# Mutating a minibinder against a Trichomonas vaginalis Alba-like protein

The target was the DNA/RNA-binding protein Alba-like domain-containing protein of Trichomonas vaginalis, possibly just one domain of it: MEVVNVKQHTQMKTLIEYCEKRIDSDNSPGITIVGEEKAVNKAISIAEILKNKYSLIETTTLEESVAKNEPKLTIYLKKTQNSK

The starting design was a 93-residue minibinder: KEKKEKKKKEKEEKKEEEAEELMARAMEFVEGLLENLEEGIELFLEYLPDSDDPEDQEEIEELLKKFERRLEDIALMAIGLFMYRVDRELLRQ

Folding the sequences together gives this model.
């Protein structure tokens, strides 16, 4: 599953378009979005927008980065494939 | 004694400097979260469908409120983790 690291300086629209291309791919089971520090809100925003457009199952963890003791949010978005 | 008090005063000053630095980082962190929350809300609104149907508008409003609440919840948890770190650093002595 591809990991998308959300950086504070990268526009949300750019990240969303990239994620959309990954989700639209037939070879992808989904994506993982990671945001650290203040980027956690950016990561959640992207995940919620994608869930509004695609049928995705979310699993999310919020943890403290071991090295810096800073928040790290990991969002797993898996595609649902039960149309068959 | 005078030496003991001077050493204690220097230790207190160092703790105050560390606390000020940590609080400044905490303020910057919170400001960044708020900026991202605002940007996220604006972008989420752009992705919501346009509809004149009152049922769709109610559903869209509920989606927006759920989105805002989730952003606030995540921000509060992240602030909590960060402030726990600040408390831990100040109490390390």
């Amino acid at each position: 599953m591809e990991v998308v690291n959300v950086k504070q300086h990268t526009q949300m629209k750019t990240l969303i378009e990239y994620c959309e291309k990954r989700i639209d791919s037939d070879n992808s089971p989904g994506i993982t979005i990671v945001g650290e520090e203040k980027a956690v809100n950016k990561a959640i925003s992207i995940a919620e927008i994608l869930k509004n457009k695609y049928s995705l199952i979310e699993t999310t963890t919020l943890e403290e980065s071991v090295a810096k003791n800073e928040p790290k949010l990991t969002i797993y978005l898996k595609k649902t494939q039960n149309s068959k | 004694k005078e030496k003991k008090e001077k050493k204690k005063k220097e230790k207190e000053e160092k703790k105050e400097e560390e606390a000020e630095e940590l609080m400044a980082r905490a303020m910057e962190f919170v400001e960044g979260l708020l900026e991202n929350l605002e940007e996220g809300i604006e972008l989420f609104l752009e992705y919501l469908p346009d509809s004149d149907d009152p049922e769709d508008q109610e559903e869209i409003e509920e989606l927006l409120k759920k989105f805002e609440r989730r952003l606030e919840d995540i921000a509060l948890m992240a602030i909590g983790l960060f402030m726990y770190r600040v408390d831990r650093e100040l109490l390390r002595q």

The site combined a helical face of the target (M12, K13, I16 and much of V40 to K53) with neighboring strands and loops. The binder's first helix lay against target K38, M12 and I49, while its second ran past I44 and E48 toward L62 and P71.

All structures and outcomes here were computed, and none was tested experimentally. Mutations always refer to the binder, and each trial was compared with the template, meaning the best design up to that point.

## Trial 1: L63F and L71E

Both leucines sat in the second helix, where L63 grazed target N52 and L71 rested on N41 and I44. With L63F and L71E, predicted affinity fell, so the template stayed. No reliable complex emerged. Placing a carboxylate against hydrophobic I44 may have been costly, though the bulkier F63 could share the blame.

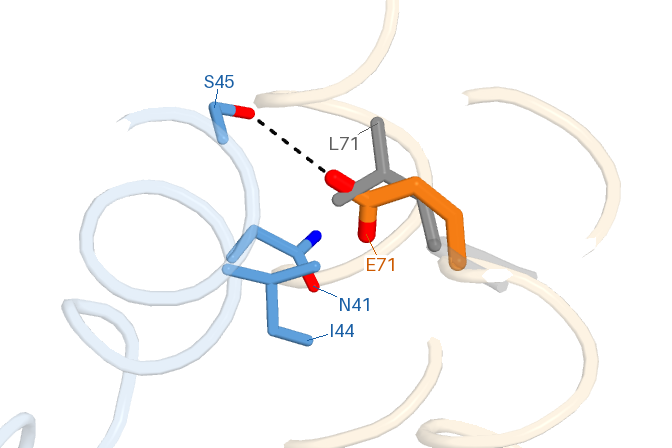
L71E beside target N41, I44 and S45, with the old side chain gray, the new one orange and target residues blue. In every panel, a dashed line is a polar contact in that particular model; only those that persist from model to model count as bonds in the text.

## Trial 2: N36A and L43F

In the first helix, N36 touched target N41 and hydrogen-bonded to Q8 and the K38 backbone. L43 nestled among M12, K13, I16 and I49. The N36A/L43F variant was predicted to bind worse and was dropped. Its placement was uncertain. Alanine cannot make side-chain hydrogen bonds, and phenylalanine may have fitted the leucine's spot poorly.

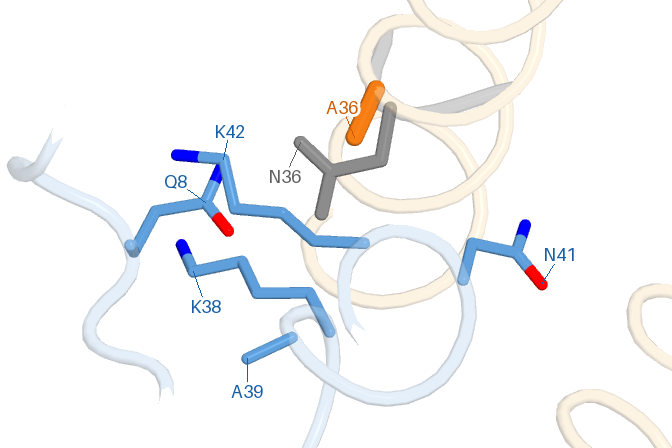
N36A near target Q8, K38, N41 and K42, with the variant overlaid on the earlier design's pose.

## Trial 3: Y47A

Y47, late in the first helix, covered target I16 and I49. Per the model, Y47A probably lowered affinity, and the tyrosine stayed. The variant found no convincing binding mode. A methyl group likely could not replace the ring's cover over two isoleucines.

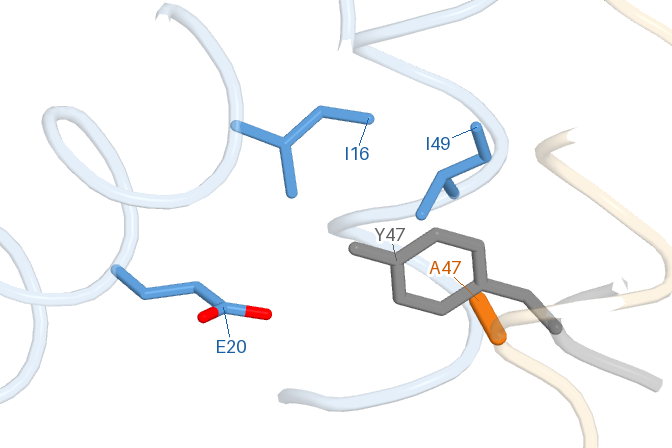
Y47A with target I16, E20 and I49.

## Trial 4: E39V and G40W

Midway along the first helix, E39 leaned on target M12, while G40 only brushed M12 and S45. With E39V and G40W, computed affinity declined, leaving the template unchanged. The complex could not be modelled with confidence. Tryptophan may have been too large for the space above the glycine, and valine is a poorer helix former than glutamate.

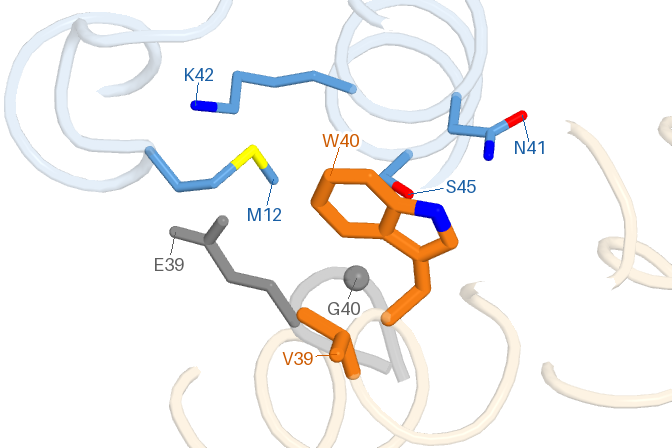
G40W and E39V with target M12, N41, K42 and S45.

## Trial 5: Y47F and A75G

Y47 lay over target I16 and I49, and A75, in the second helix, skimmed N41. The Y47F/A75G variant was expected to bind less well and was set aside. It gave no dependable pose. The tyrosine hydroxyl may have mattered, with target E20 nearby, or glycine may have loosened the helix.

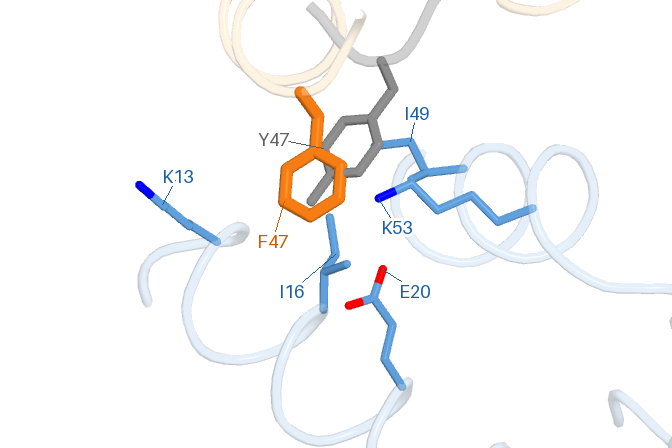
Y47F with target K13, I16, E20, I49 and K53.

## Trial 6: F67Y and I74V

In the second helix, F67 sat against target S45 and E48, and I74 against V40, I44 and L73. Per the model, F67Y with I74V probably boosted affinity, and this variant became the template.

Y67 kept the ring's contacts and added a hydrogen bond to S45. The smaller V74 still reached V40 and I44, but not L73. Elsewhere, binder N36 moved from target N41 to K42, and L43 let go of I16. A hydroxyl plausibly suited the polar surroundings of position 67, although neither mutation was tried alone.

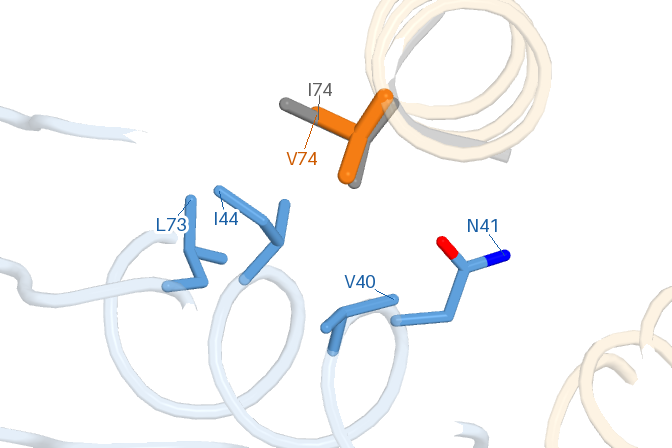
I74V with target V40, N41, I44 and L73.

## Trial 7: K66S

K66, in the second helix, had no lasting contact with the target. With K66S, modelled affinity dropped, so the lysine was retained. No trustworthy pose came out, and the contacts did not explain why.

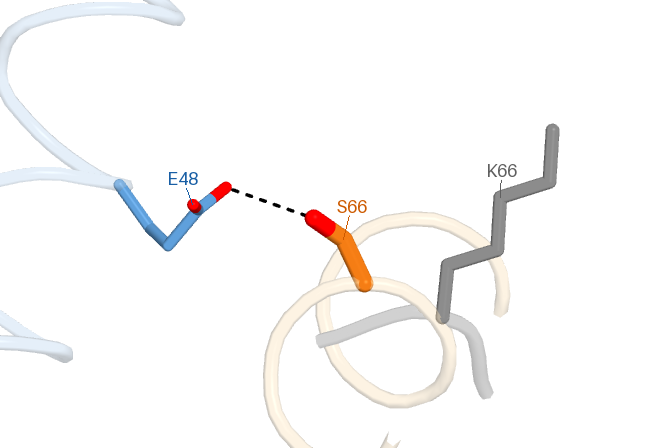
K66S near target E48.

## Trial 8: K7G and R85M

K7, near the binder's N-terminus, did not engage the target. R85, late in the second helix, rested on target E64 in this template. The K7G/R85M variant was predicted to bind better, and both mutations were carried forward.

G7 stayed clear of the target, while M85 spread across E64, N69 and E70. Binder F82 picked up P71, R88 formed a salt bridge with E64, and E89 hydrogen-bonded to N69. In exchange, R70 lost a hydrogen bond to T60, L71 left N41, and A78 left P71. Flexible, uncharged methionine may have settled this end of the helix onto the strands, though K7G could have contributed.

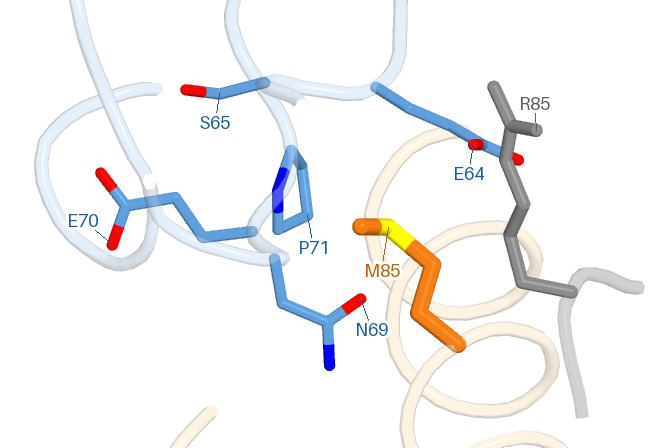
R85M with target E64, S65, N69, E70 and P71.

## Trial 9: L22I and L43F

In the first helix, L22 made no persistent target contact, while L43 touched target M12 and K13. Per the model, L22I with L43F probably cut affinity sharply, and neither was kept.

I22 remained out of contact, F43 met M12, K42 and S45, and the binder shifted. Despite new contacts with V40, I44 and N52, its E28 lost a salt bridge to K38, and F29 came off E37 and K38. The larger ring may have pushed the first helix out of place.

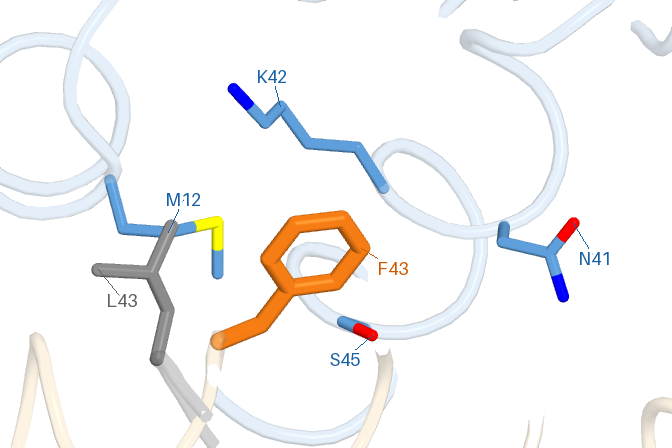
L43F with target M12, N41, K42 and S45, the old binder overlaid on the new pose.

## Trial 10: G40Q and K66S

G40 lightly touched target M12 and I49, and K66 had no regular partner. With G40Q and K66S, predicted affinity stayed about where it was, and so did the template.

Q40 contacted M12, N41 and S45, hydrogen-bonding to the serine, while S66 remained unengaged. Binder L43 gained I16 and I49, and F44 gained E48. However, N36 lost Q8 and K42, and E39 lost its hydrogen bond to the M12 backbone. These changes may have cancelled out, or G40Q may have offset the cost K66S showed alone.

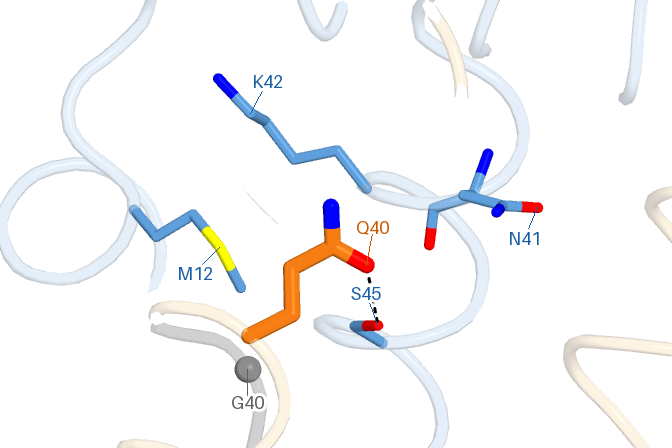
G40Q with target M12, N41, K42 and S45.

## Trial 11: N36A and F44I

N36 hydrogen-bonded to target Q8 and touched K42. F44, two turns along the same helix, lay on I49 and N52. The N36A/F44I variant was modelled as a weaker binder and was not adopted.

A36 sat against N41, hydrogen-bonding through its backbone, and I44 of the binder met target S45 and I49. The pose moved, gaining some contacts but pulling binder E28 off K38 and F29 off E37 and K38. Two smaller side chains may have let the helix slide.

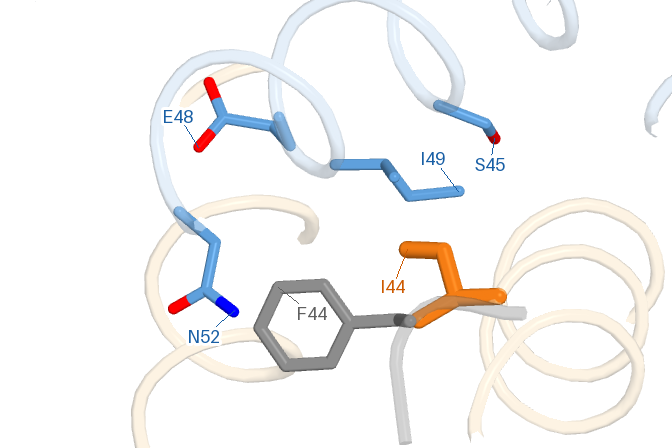
F44I with target S45, E48, I49 and N52.

## Trial 12: L37V

L37, in the first helix, had no consistent target contact. Per the model, L37V probably raised affinity, and it entered the template.

V37 only just reached target N41. Farther away, binder L48 gained contact with N52, and the M85 backbone hydrogen-bonded to N69. The benefit was likely indirect, perhaps from a small change in how the helices sat together.

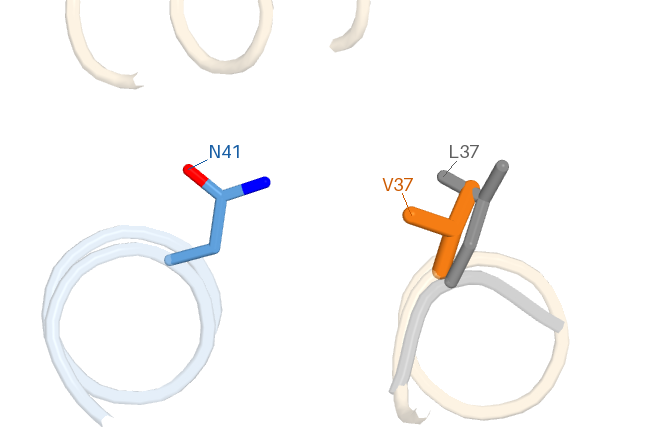
L37V beside target N41.

## Trial 13: N36A and E72A

N36 now lay against target M12 and K42, while E72, in the second helix, had no stable target partner. With N36A and E72A, computed affinity went down, and the template was kept.

A36 held only K42, and A72 stayed unengaged. Binder L71 came off I44, and the backbone hydrogen bonds from F44 to N52 and M85 to N69 disappeared. Alanine was probably too short to span M12 and K42, but E72A might also have mattered.

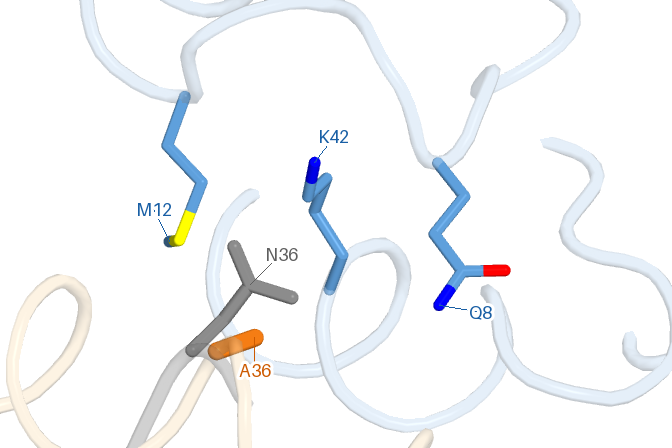
N36A with target Q8, M12 and K42.

## Trial 14: G40Q and L43F

G40 brushed target M12 and I49, and L43 rested on M12. The G40Q/L43F variant was predicted to bind far worse and was discarded.

Q40 touched N41 and hydrogen-bonded to S45, while F43 reached M12, S45 and I49. The binder moved and made fresh contacts, but E28 and F29 lost K38, and the G32 backbone lost its hydrogen bond to Q8. Since G40Q had been tolerated in trial 10, phenylalanine was the likelier cause.

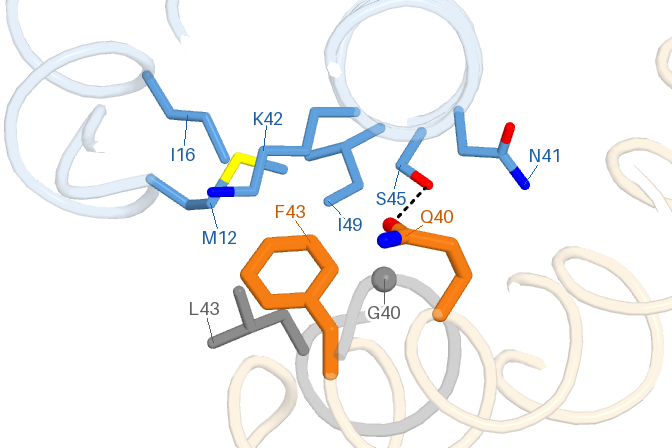
L43F and G40Q with target M12, I16, N41, K42, S45 and I49, the old binder overlaid on the new pose.

## Trial 15: L43F

L43 had target M12 as its only steady partner. Per the model, L43F alone probably reduced affinity greatly, so leucine remained. No credible complex was found. This isolated the mutation shared by trials 2, 9 and 14, suggesting that a rigid aromatic ring did not fit here in the template's pose.

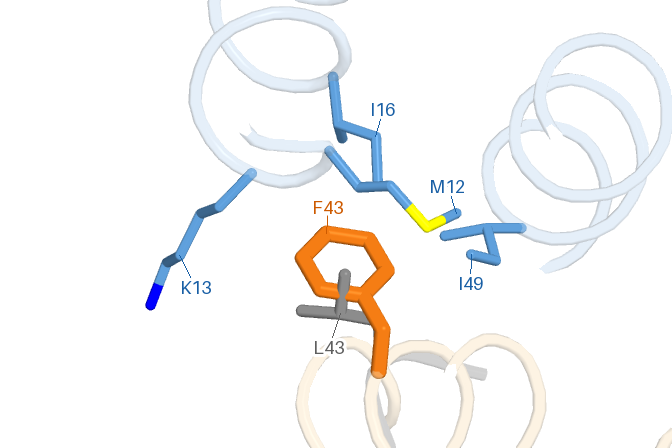
L43F near target M12, K13, I16 and I49, with the variant overlaid on the earlier design's pose.

## Trial 16: K3L and N36A

K3, at the start of the first helix, did not engage the target, while N36 touched target M12 and K42. With K3L and N36A, predicted affinity fell steeply, and the template stood.

L3 made no steady contact, and A36 moved to N41 as the binder shifted. New contacts with V40, I44 and E48 came at the cost of E28 and F29 on K38 and G32 on Q8. Every variant containing N36A fared worse, suggesting that asparagine helped position the helix, although the mutation was never tested alone.

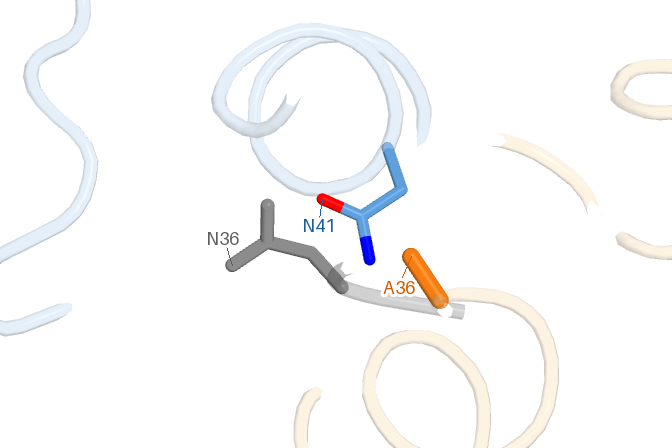
N36A beside target N41, with the old binder overlaid on the new pose.

## The best design

The best design came from trial 12 and carried K7G, L37V, F67Y, I74V and R85M: KEKKEKGKKEKEEKKEEEAEELMARAMEFVEGLLENVEEGIELFLEYLPDSDDPEDQEEIEELLKKYERRLEDVALMAIGLFMYMVDRELLRQ

It was predicted to bind far better than the starting design, with a confidently modelled interface.

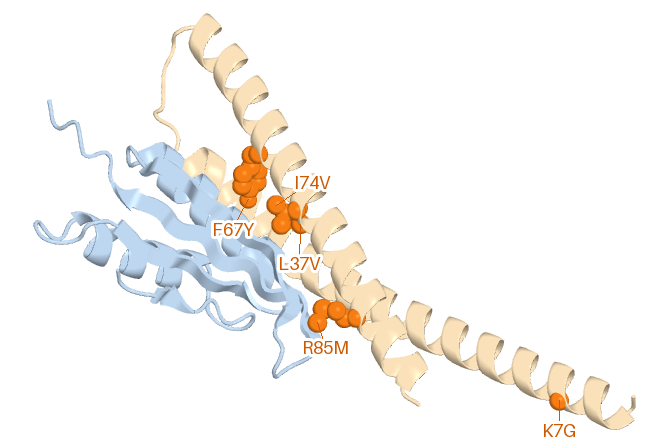
The final complex, with the target pale blue, the binder pale orange and side chains that differ from the start as orange spheres.

## What this target wants

Along the binder's first helix, the predictions favored a small polar asparagine at 36, between target M12 and K42, and leucine at 43 against M12. They also favored aromatics over I49, with F44 reaching N52 and Y47 covering I16 while hydrogen-bonding to E20. Acidic E28 and E46 paired with target K38 and K13, and F29 lay across E37, K38 and P71, though these three were never mutated.

Along the second helix, the favored design had tyrosine at 67 bonding to target S45, aliphatic L71 and V74 on I44, and R70 pairing with E48 and E58. Toward the strands, L81 and F82 covered P71, methionine at 85 spanned E64, N69 and E70, and R88 and E89 added polar contacts.

The predictions argued most clearly against phenylalanine at 43, and also against alanine at 47 or 36 and serine alone at 66. Tryptophan at 40 and glutamate at 71 were suspect, but only from double mutants. Extra contacts were not enough, since every shifted pose that gave up target K38 was predicted to bind worse.